# A minibinder along the strand and helix of HupF

The starting design is a 68-residue minibinder that sits against the hydrogenase assembly protein HupF from Prochlorococcus.

Target: MHEVDMTKCLILSMEEWAEKKNKKKIVVEKINLKIGEFTCVEPISLINTFNAAVLGSWLDSSEITIETIPFEGKCSKCNRLYFPKKENGYKSPCCNFNLEEIISGRELKIASIDFKEK

Starting binder: GVYLDKRTRIWYLEVGGINFAIKLNRKTNSFRVELDLSGPVSFRRIISAVEEAYDIVKELDELEELLQ

Computed backbone of the complex, before any changes:
Amino acid sequence: MHEVDMTKCLILSMEEWAEKKNKKKIVVEKINLKIGEFTCVEPISLINTFNAAVLGSWLDSSEITIETIPFEGKCSKCNRLYFPKKENGYKSPCCNFNLEEIISGRELKIASIDFKEK
Amino acid sequence: GVYLDKRTRIWYLEVGGINFAIKLNRKTNSFRVELDLSGPVSFRRIISAVEEAYDIVKELDELEELLQ
């Protein structure tokens, strides 16, 4: 399940930051992600998985939020942008051409982090 | 380089190909770190860049406070 693997990678990366440098104790308040519609990641499932994984840990007080990025393609014949749909095989409405170029919808990244030092 | 917008107290810098906008609140010791990156970058590399950007901003903010 992609949500579980993502959550593990994020938590391990945050733990590495907090432990490796002997810095002041850090409290993470919020992590905002950008996640594209053309990913295998379901936002509600990711939030639930993260909240369960951090319960009782040093990240317990953190909030994870998700900004969803739409699935958008470009017609290879006329270069017009469109929103591909499975019902018509993801073809462009202008030229009925196959989807060859994805402009957005594959994002999986951190947009912002809010934290404080104790 | 590193740039401080004195009106908003937001630091702007690039680390590891990632553009950061960081606001430090000295009263609460809190940081708001916004990132602007293109292409796929692993969470590990992003967090490493956040750490480096945070260290730079904290050092510069302490120097700015000392010199006032």

The binder's fourth strand pairs with the target's last strand through backbone hydrogen bonds from Asn29, Phe31, Val33 and Leu35. Alongside, the binder's helix lays Phe43, Ile46, Ile47 and Val50 on a largely hydrophobic surface formed by that target strand and the target's first helix.

Every structure and effect described here comes from computational prediction, with nothing measured. Each candidate is made from and compared with the template, meaning the best design so far. Residues belong to the binder unless marked as the target's.

## The paired strand and neighboring helix

If the binder is given Asn29 to Lys, Ile46 to Lys and Glu51 to Phe, it is predicted to bind worse. Phe51 adds target Met14 and Ile113 to the existing Trp17 contact, but Lys46 loses the packing on target Ile110. The pose shifts and the backbone pairing at positions 29, 31 and 33 is disrupted, which may outweigh the gain.

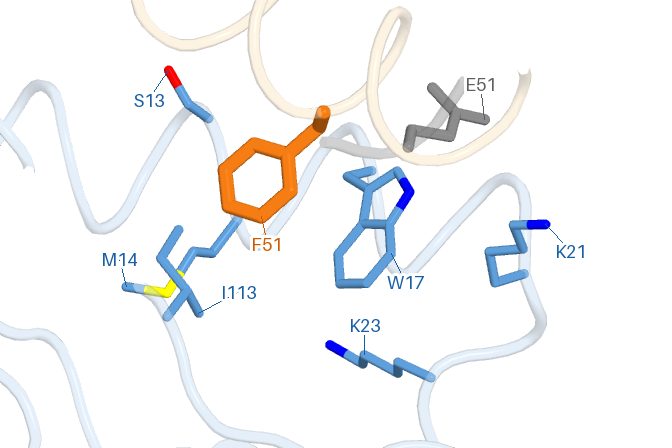
Glu51 to Phe near target Met14, Trp17 and Ile113, with the old side chain gray, the new one orange and target residues blue. Throughout, dashed lines are the polar contacts of just the one model drawn; the text follows the consensus of the predictions, so the two can differ.

Looking at Asn29 to Asp, Phe31 to Tyr and Phe43 to Val, the predicted verdict is strongly unfavorable. In the template, Phe31 covers target Phe115, and Phe43 spans target Met6, Cys9, Leu10, Lys109 and Ile110. The candidate has no reliable pose, so the damage cannot be traced.

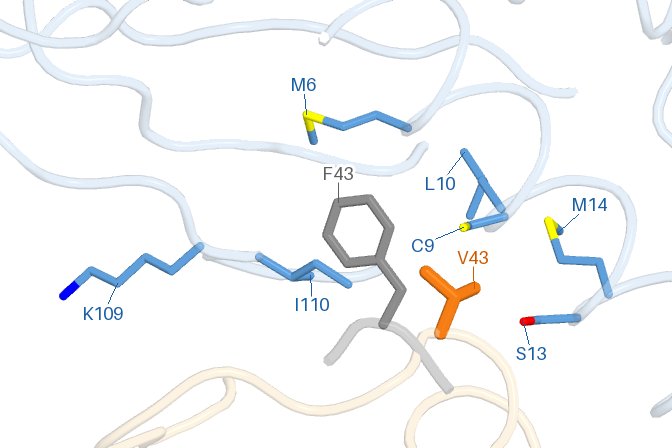
Phe43 to Val near target Met6, Cys9, Leu10 and Ile110.

For Glu34 to Thr, Asp55 to Tyr and Lys58 to Tyr, predicted binding is much lower. Lys58's salt bridge to target Glu117 disappears, neither tyrosine finds a steady partner, and position 34 still only grazes the target. These small contact changes do not readily explain so large a drop.

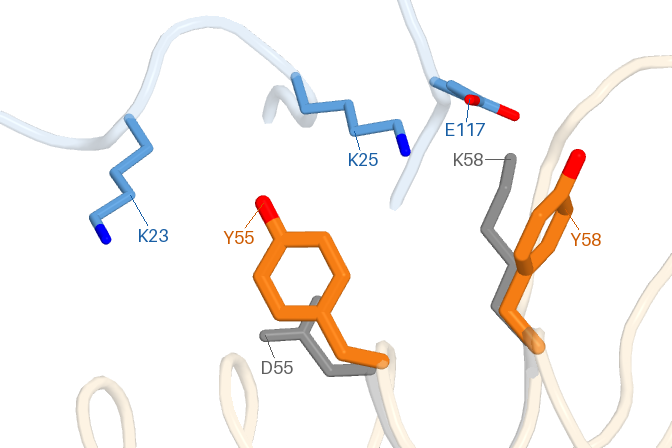
Asp55 to Tyr and Lys58 to Tyr near target Lys23, Lys25 and Glu117, with the old binder laid onto the new pose.

The variant with Asn29 to His, Val33 to Glu and Glu34 to Met is expected to bind far worse. It cannot be placed with confidence. In the template, Val33 lies against target Phe115, where a charge could be costly, though any of the three mutations may contribute.

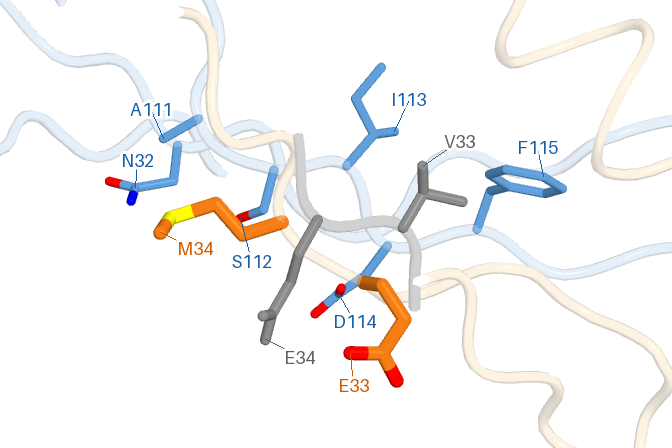
Val33 to Glu and Glu34 to Met, laid onto the earlier pose near target Ala111 through Phe115.

If the binder gets Glu51 to Tyr and Lys58 to Arg, it is predicted to bind much the same. Tyr51 stays on target Trp17 and reaches target Ile26, while Arg58 preserves the positive charge and the salt bridge to target Glu117. The starting design remains the template.

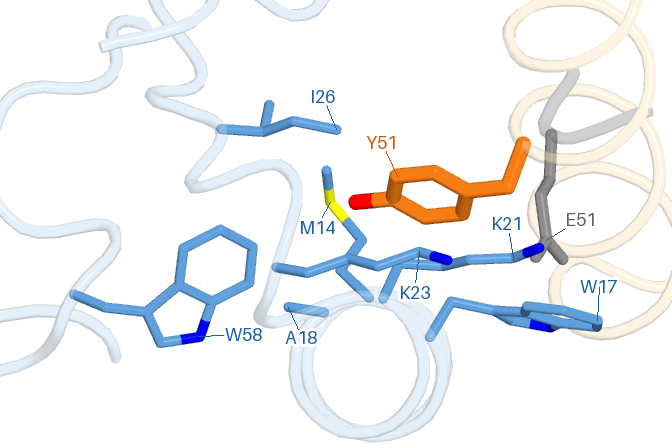
Glu51 to Tyr near target Trp17 and Ile26.

Looking at Tyr54 to Val, the computed verdict is favorable, and this becomes the template. Valine keeps the packing on target Phe115 but gives up tyrosine's contacts with target Glu117. Asn29 gains a hydrogen bond to that glutamate's backbone and Val50 reaches target Trp17, suggesting that the smaller side chain lets the binder settle better.

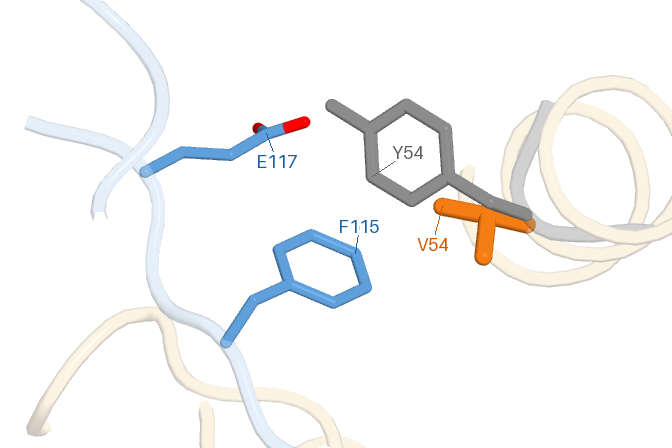
Tyr54 to Val beside target Phe115 and Glu117.

## Strand side chains and the ends of the helix

For Ser30 to Ile, predicted binding is lower. Both residues touch target Lys116, but Asn29 loses its newly gained hydrogen bond. The bulky, branched side chain may disturb this end of the strand.

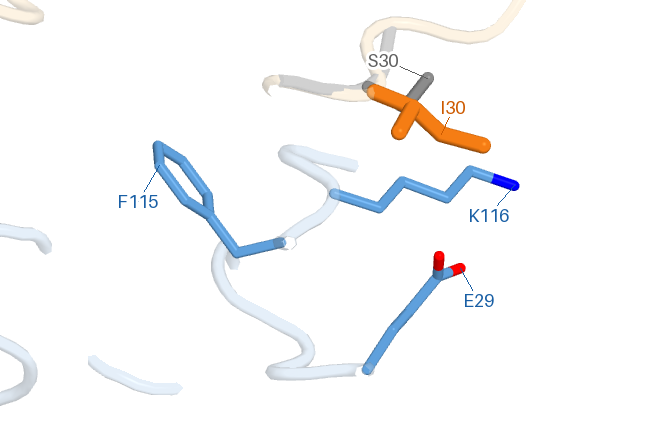
Ser30 to Ile near target Glu29 and Lys116.

The variant with Val33 to Tyr and Phe43 to Met is predicted to bind far worse. No dependable pose emerges. Crowding at position 33 and loss of the ring at 43 are both plausible causes.

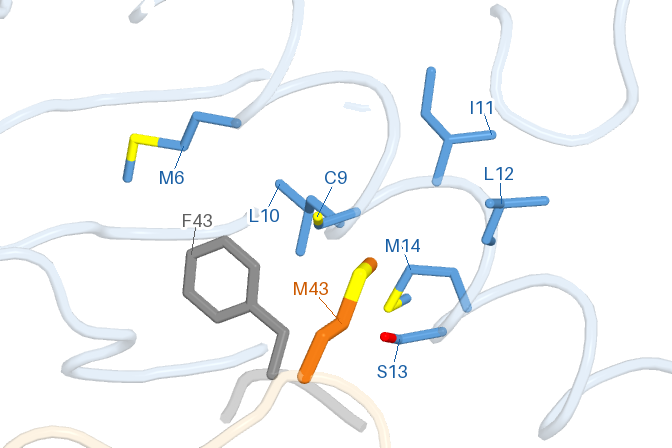
Phe43 to Met, laid onto the earlier pose near target Met6, Cys9 and Leu10.

If the binder is given Phe43 to Val alone, it is expected to bind worse. Valine retains target Cys9 and Leu10 but no longer reaches target Met6, Lys109 or Ile110, and Ile47 also loses target Ile110. The ring seems to supply the reach that links the target's helix and strand.

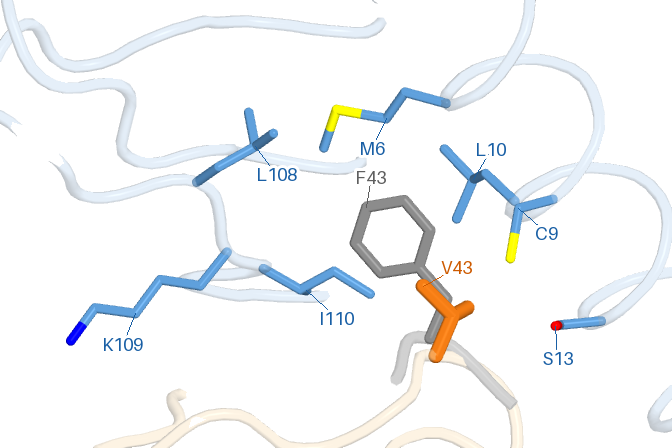
Phe43 to Val among target Met6, Cys9, Leu10, Lys109 and Ile110.

Looking at Val33 to Met, the modelled verdict is unfavorable. Methionine keeps the backbone bond to target Ile113 and adds packing on target Phe115, so the contacts do not explain the loss. Valine's preference for strands may matter.

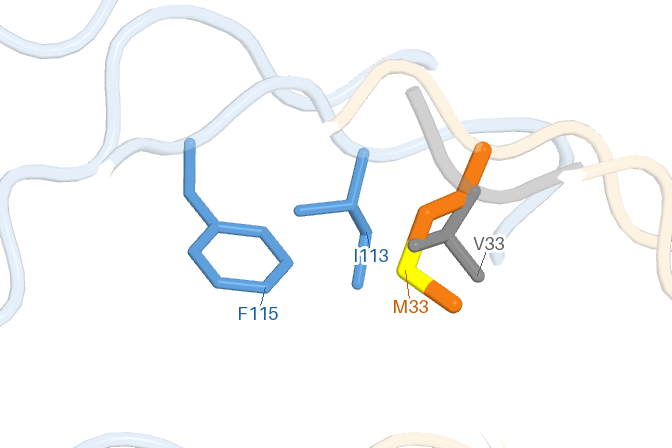
Val33 to Met beside target Ile113 and Phe115.

For Lys58 to Thr, predicted binding is steady. Threonine loses the salt bridge to target Glu117 but also removes a positive charge near target Lys21. The two effects may cancel, and the template keeps Lys58.

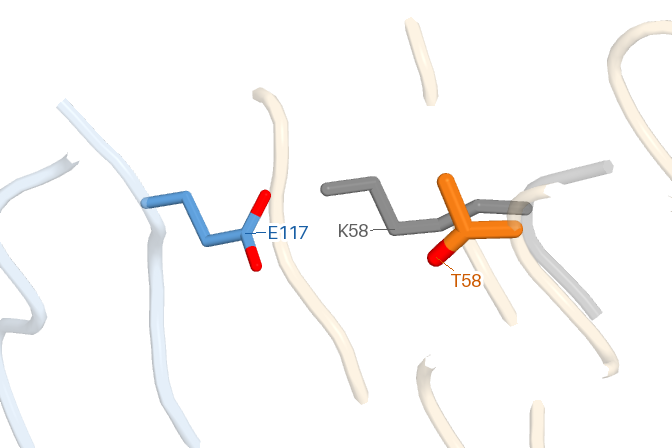
Lys58 to Thr near target Glu117.

The variant with Glu34 to His, Phe43 to Leu and Asp55 to Tyr is expected to bind far worse. It replaces both the broadly packed ring and an aspartate that pairs with target Lys21 in this template. Without a trustworthy pose, no mutation can be singled out.

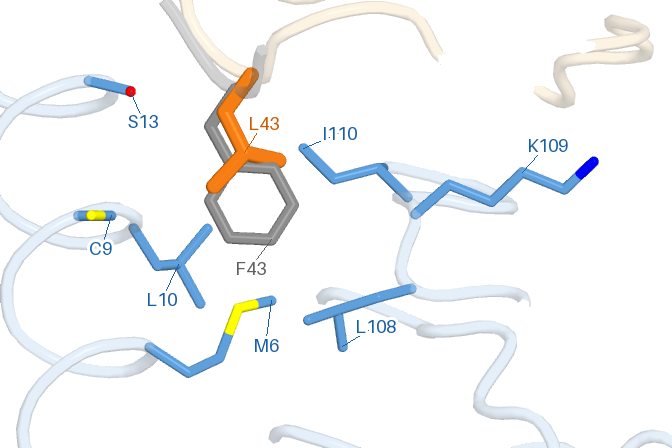
Phe43 to Leu near target Cys9, Leu10 and Ile110.

If the binder takes Phe31 to Arg and Val33 to Phe, it is predicted to bind far worse. The original residues pair with target Phe115 and Ile113, respectively. Added charge and bulk may suit that hydrophobic stretch poorly, but the pose is too uncertain to tell.

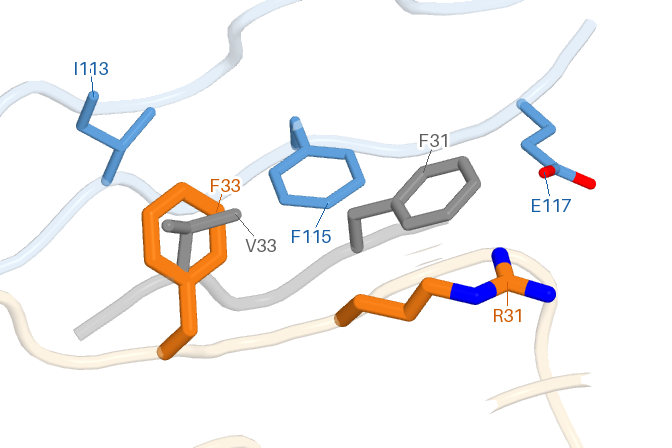
Phe31 to Arg and Val33 to Phe near target Ile113, Phe115 and Glu117.

## The helix face and adjoining loop

Looking at Ile47 to Phe and Glu51 to Asp, the predicted verdict is favorable, and both enter the template. Phe47 keeps isoleucine's contacts and adds target Leu10 and Ile113, although Phe43 loses target Lys109. Asp51 stays on target Trp17 while its salt bridge moves from target Lys20 to Lys21. Fuller packing or better charge placement could be responsible.

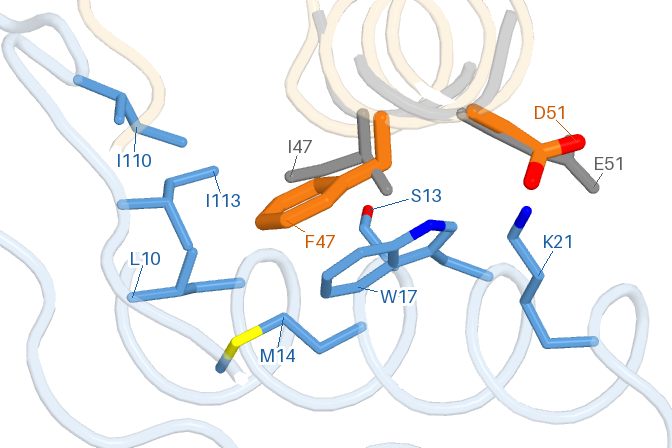
Ile47 to Phe and Glu51 to Asp near target Leu10, Trp17, Lys21 and Ile113.

For Leu37 to Tyr, Ile46 to Ala and Phe47 back to Ile, computed binding is higher, making this the template. Tyr37 keeps the backbone bond to target Lys109, rests against that residue and hydrogen bonds to the backbone of target Ile110. Ala46 only brushes target Ile110 and Ile47 gives up the ring's extra contacts, but Leu35 now meets target Ile110 and Ala111, and Phe43 regains target Lys109. Gains along the loop and strand may outweigh the lost helix packing.

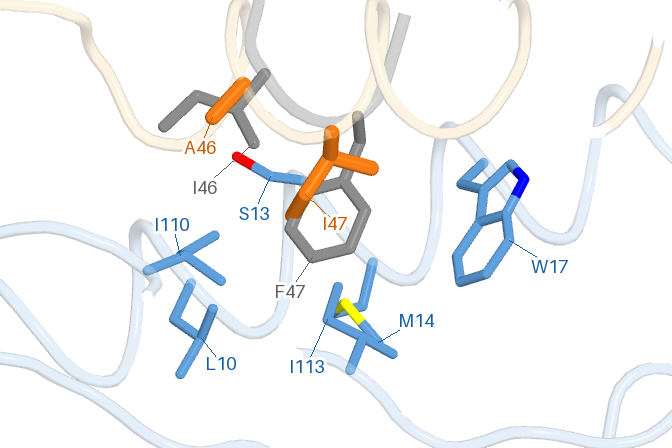
Phe47 to Ile and Ile46 to Ala near target Met14, Trp17 and Ile110.

## Both faces of the strand

The Ser30 to Tyr variant is predicted to bind about as well. It trades contact with target Lys116 for packing on target Glu29 and Asp114, with a hydrogen bond to the latter. The exchange appears even, and Ser30 stays.

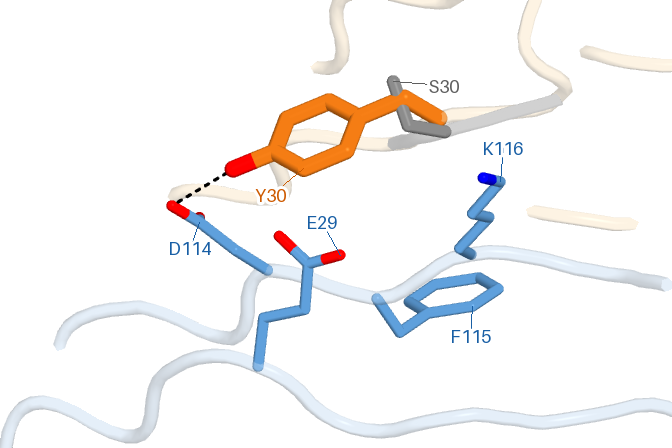
Ser30 to Tyr near target Glu29, Asp114 and Lys116.

If the binder is given Arg32 to His, it is expected to bind no differently. Both side chains lie against target Asp114. Histidine adds a hydrogen bond there, perhaps offset by Leu35 losing its packing on target Ala111. The template keeps Arg32.

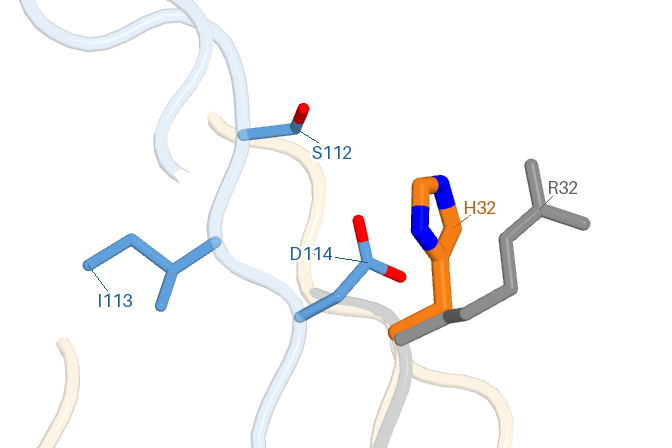
Arg32 to His beside target Asp114.

Looking at Arg32 to Glu, Glu34 to Ile and Ile47 to Ser, the predicted verdict is strongly unfavorable. Ser47 hydrogen bonds to target Ser13 but abandons target Met14, Trp17 and Ile110, while Arg44 loses its own bond to that target serine. Glu32 puts a negative charge against target Asp114, and Ile34 remains peripheral. Lost hydrophobic packing and repulsion could both contribute.

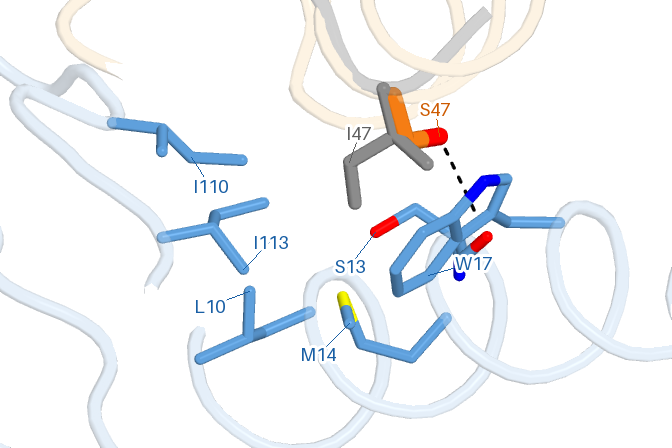
Ile47 to Ser among target Ser13, Met14, Trp17 and Ile110.

For Leu35 to His, Ser38 to Gln and Asp51 to Met, expected binding is much lower. His35 keeps the strand pairing and gains contacts, but brings a polar ring against target Ile110 and Ile113. Met51 loses the hydrogen bond to target Trp17 and the salt bridges to target Lys20 and Lys21, while Gln38 has no steady partner. Mismatched polarity at 35 or 51 is a plausible cause.

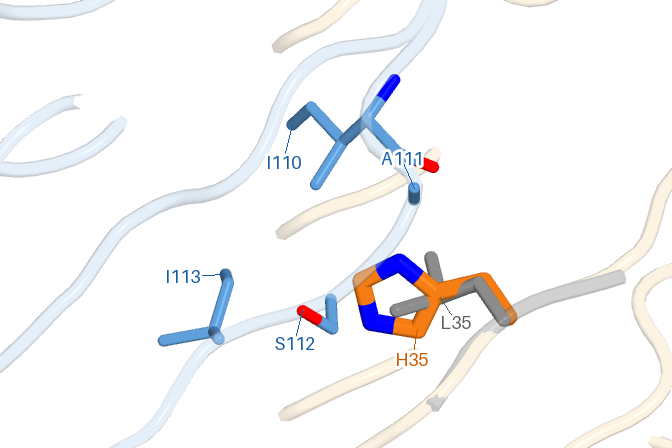
Leu35 to His beside target Ile110 through Ile113.

## The whole interface

The best design carries Leu37 to Tyr, Ile46 to Ala, Glu51 to Asp and Tyr54 to Val. It has a confidently modelled interface and is predicted to bind far better than the start.

Final binder: GVYLDKRTRIWYLEVGGINFAIKLNRKTNSFRVELDYSGPVSFRRAISAVDEAVDIVKELDELEELLQ

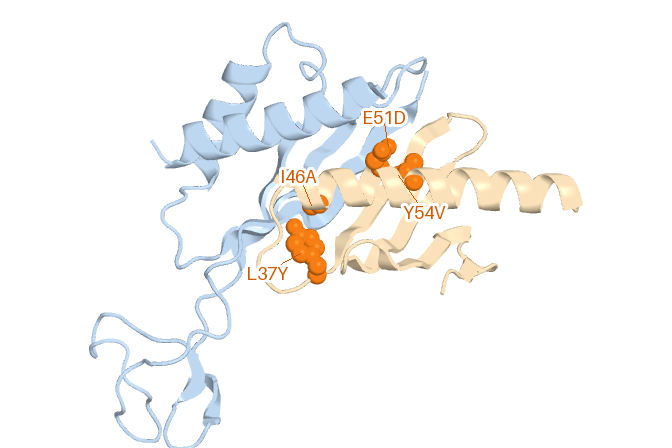
The final complex, with the target pale blue, the binder pale orange and side chains that differ from the start as orange spheres.

The predictions favor a strand paired to target Ala111 through Glu117, with hydrophobic Phe31, Val33 and Leu35 on one face. On the helix, they favor a large aromatic at 43, a substantial hydrophobic residue at 47 and compact valine at 54. Tyr37 with Ala46 also fits, as does Asp51 near target Trp17, Lys20 and Lys21, although none of these is tested alone.

There is some freedom at the edges, where Tyr30, His32 and Thr58 are each roughly neutral. The predictions disfavor Ile30, a longer side chain at 33 and a small one at 43. Combined mutations also warn against charged or polar replacements at 31, 33, 35, 46 and 47.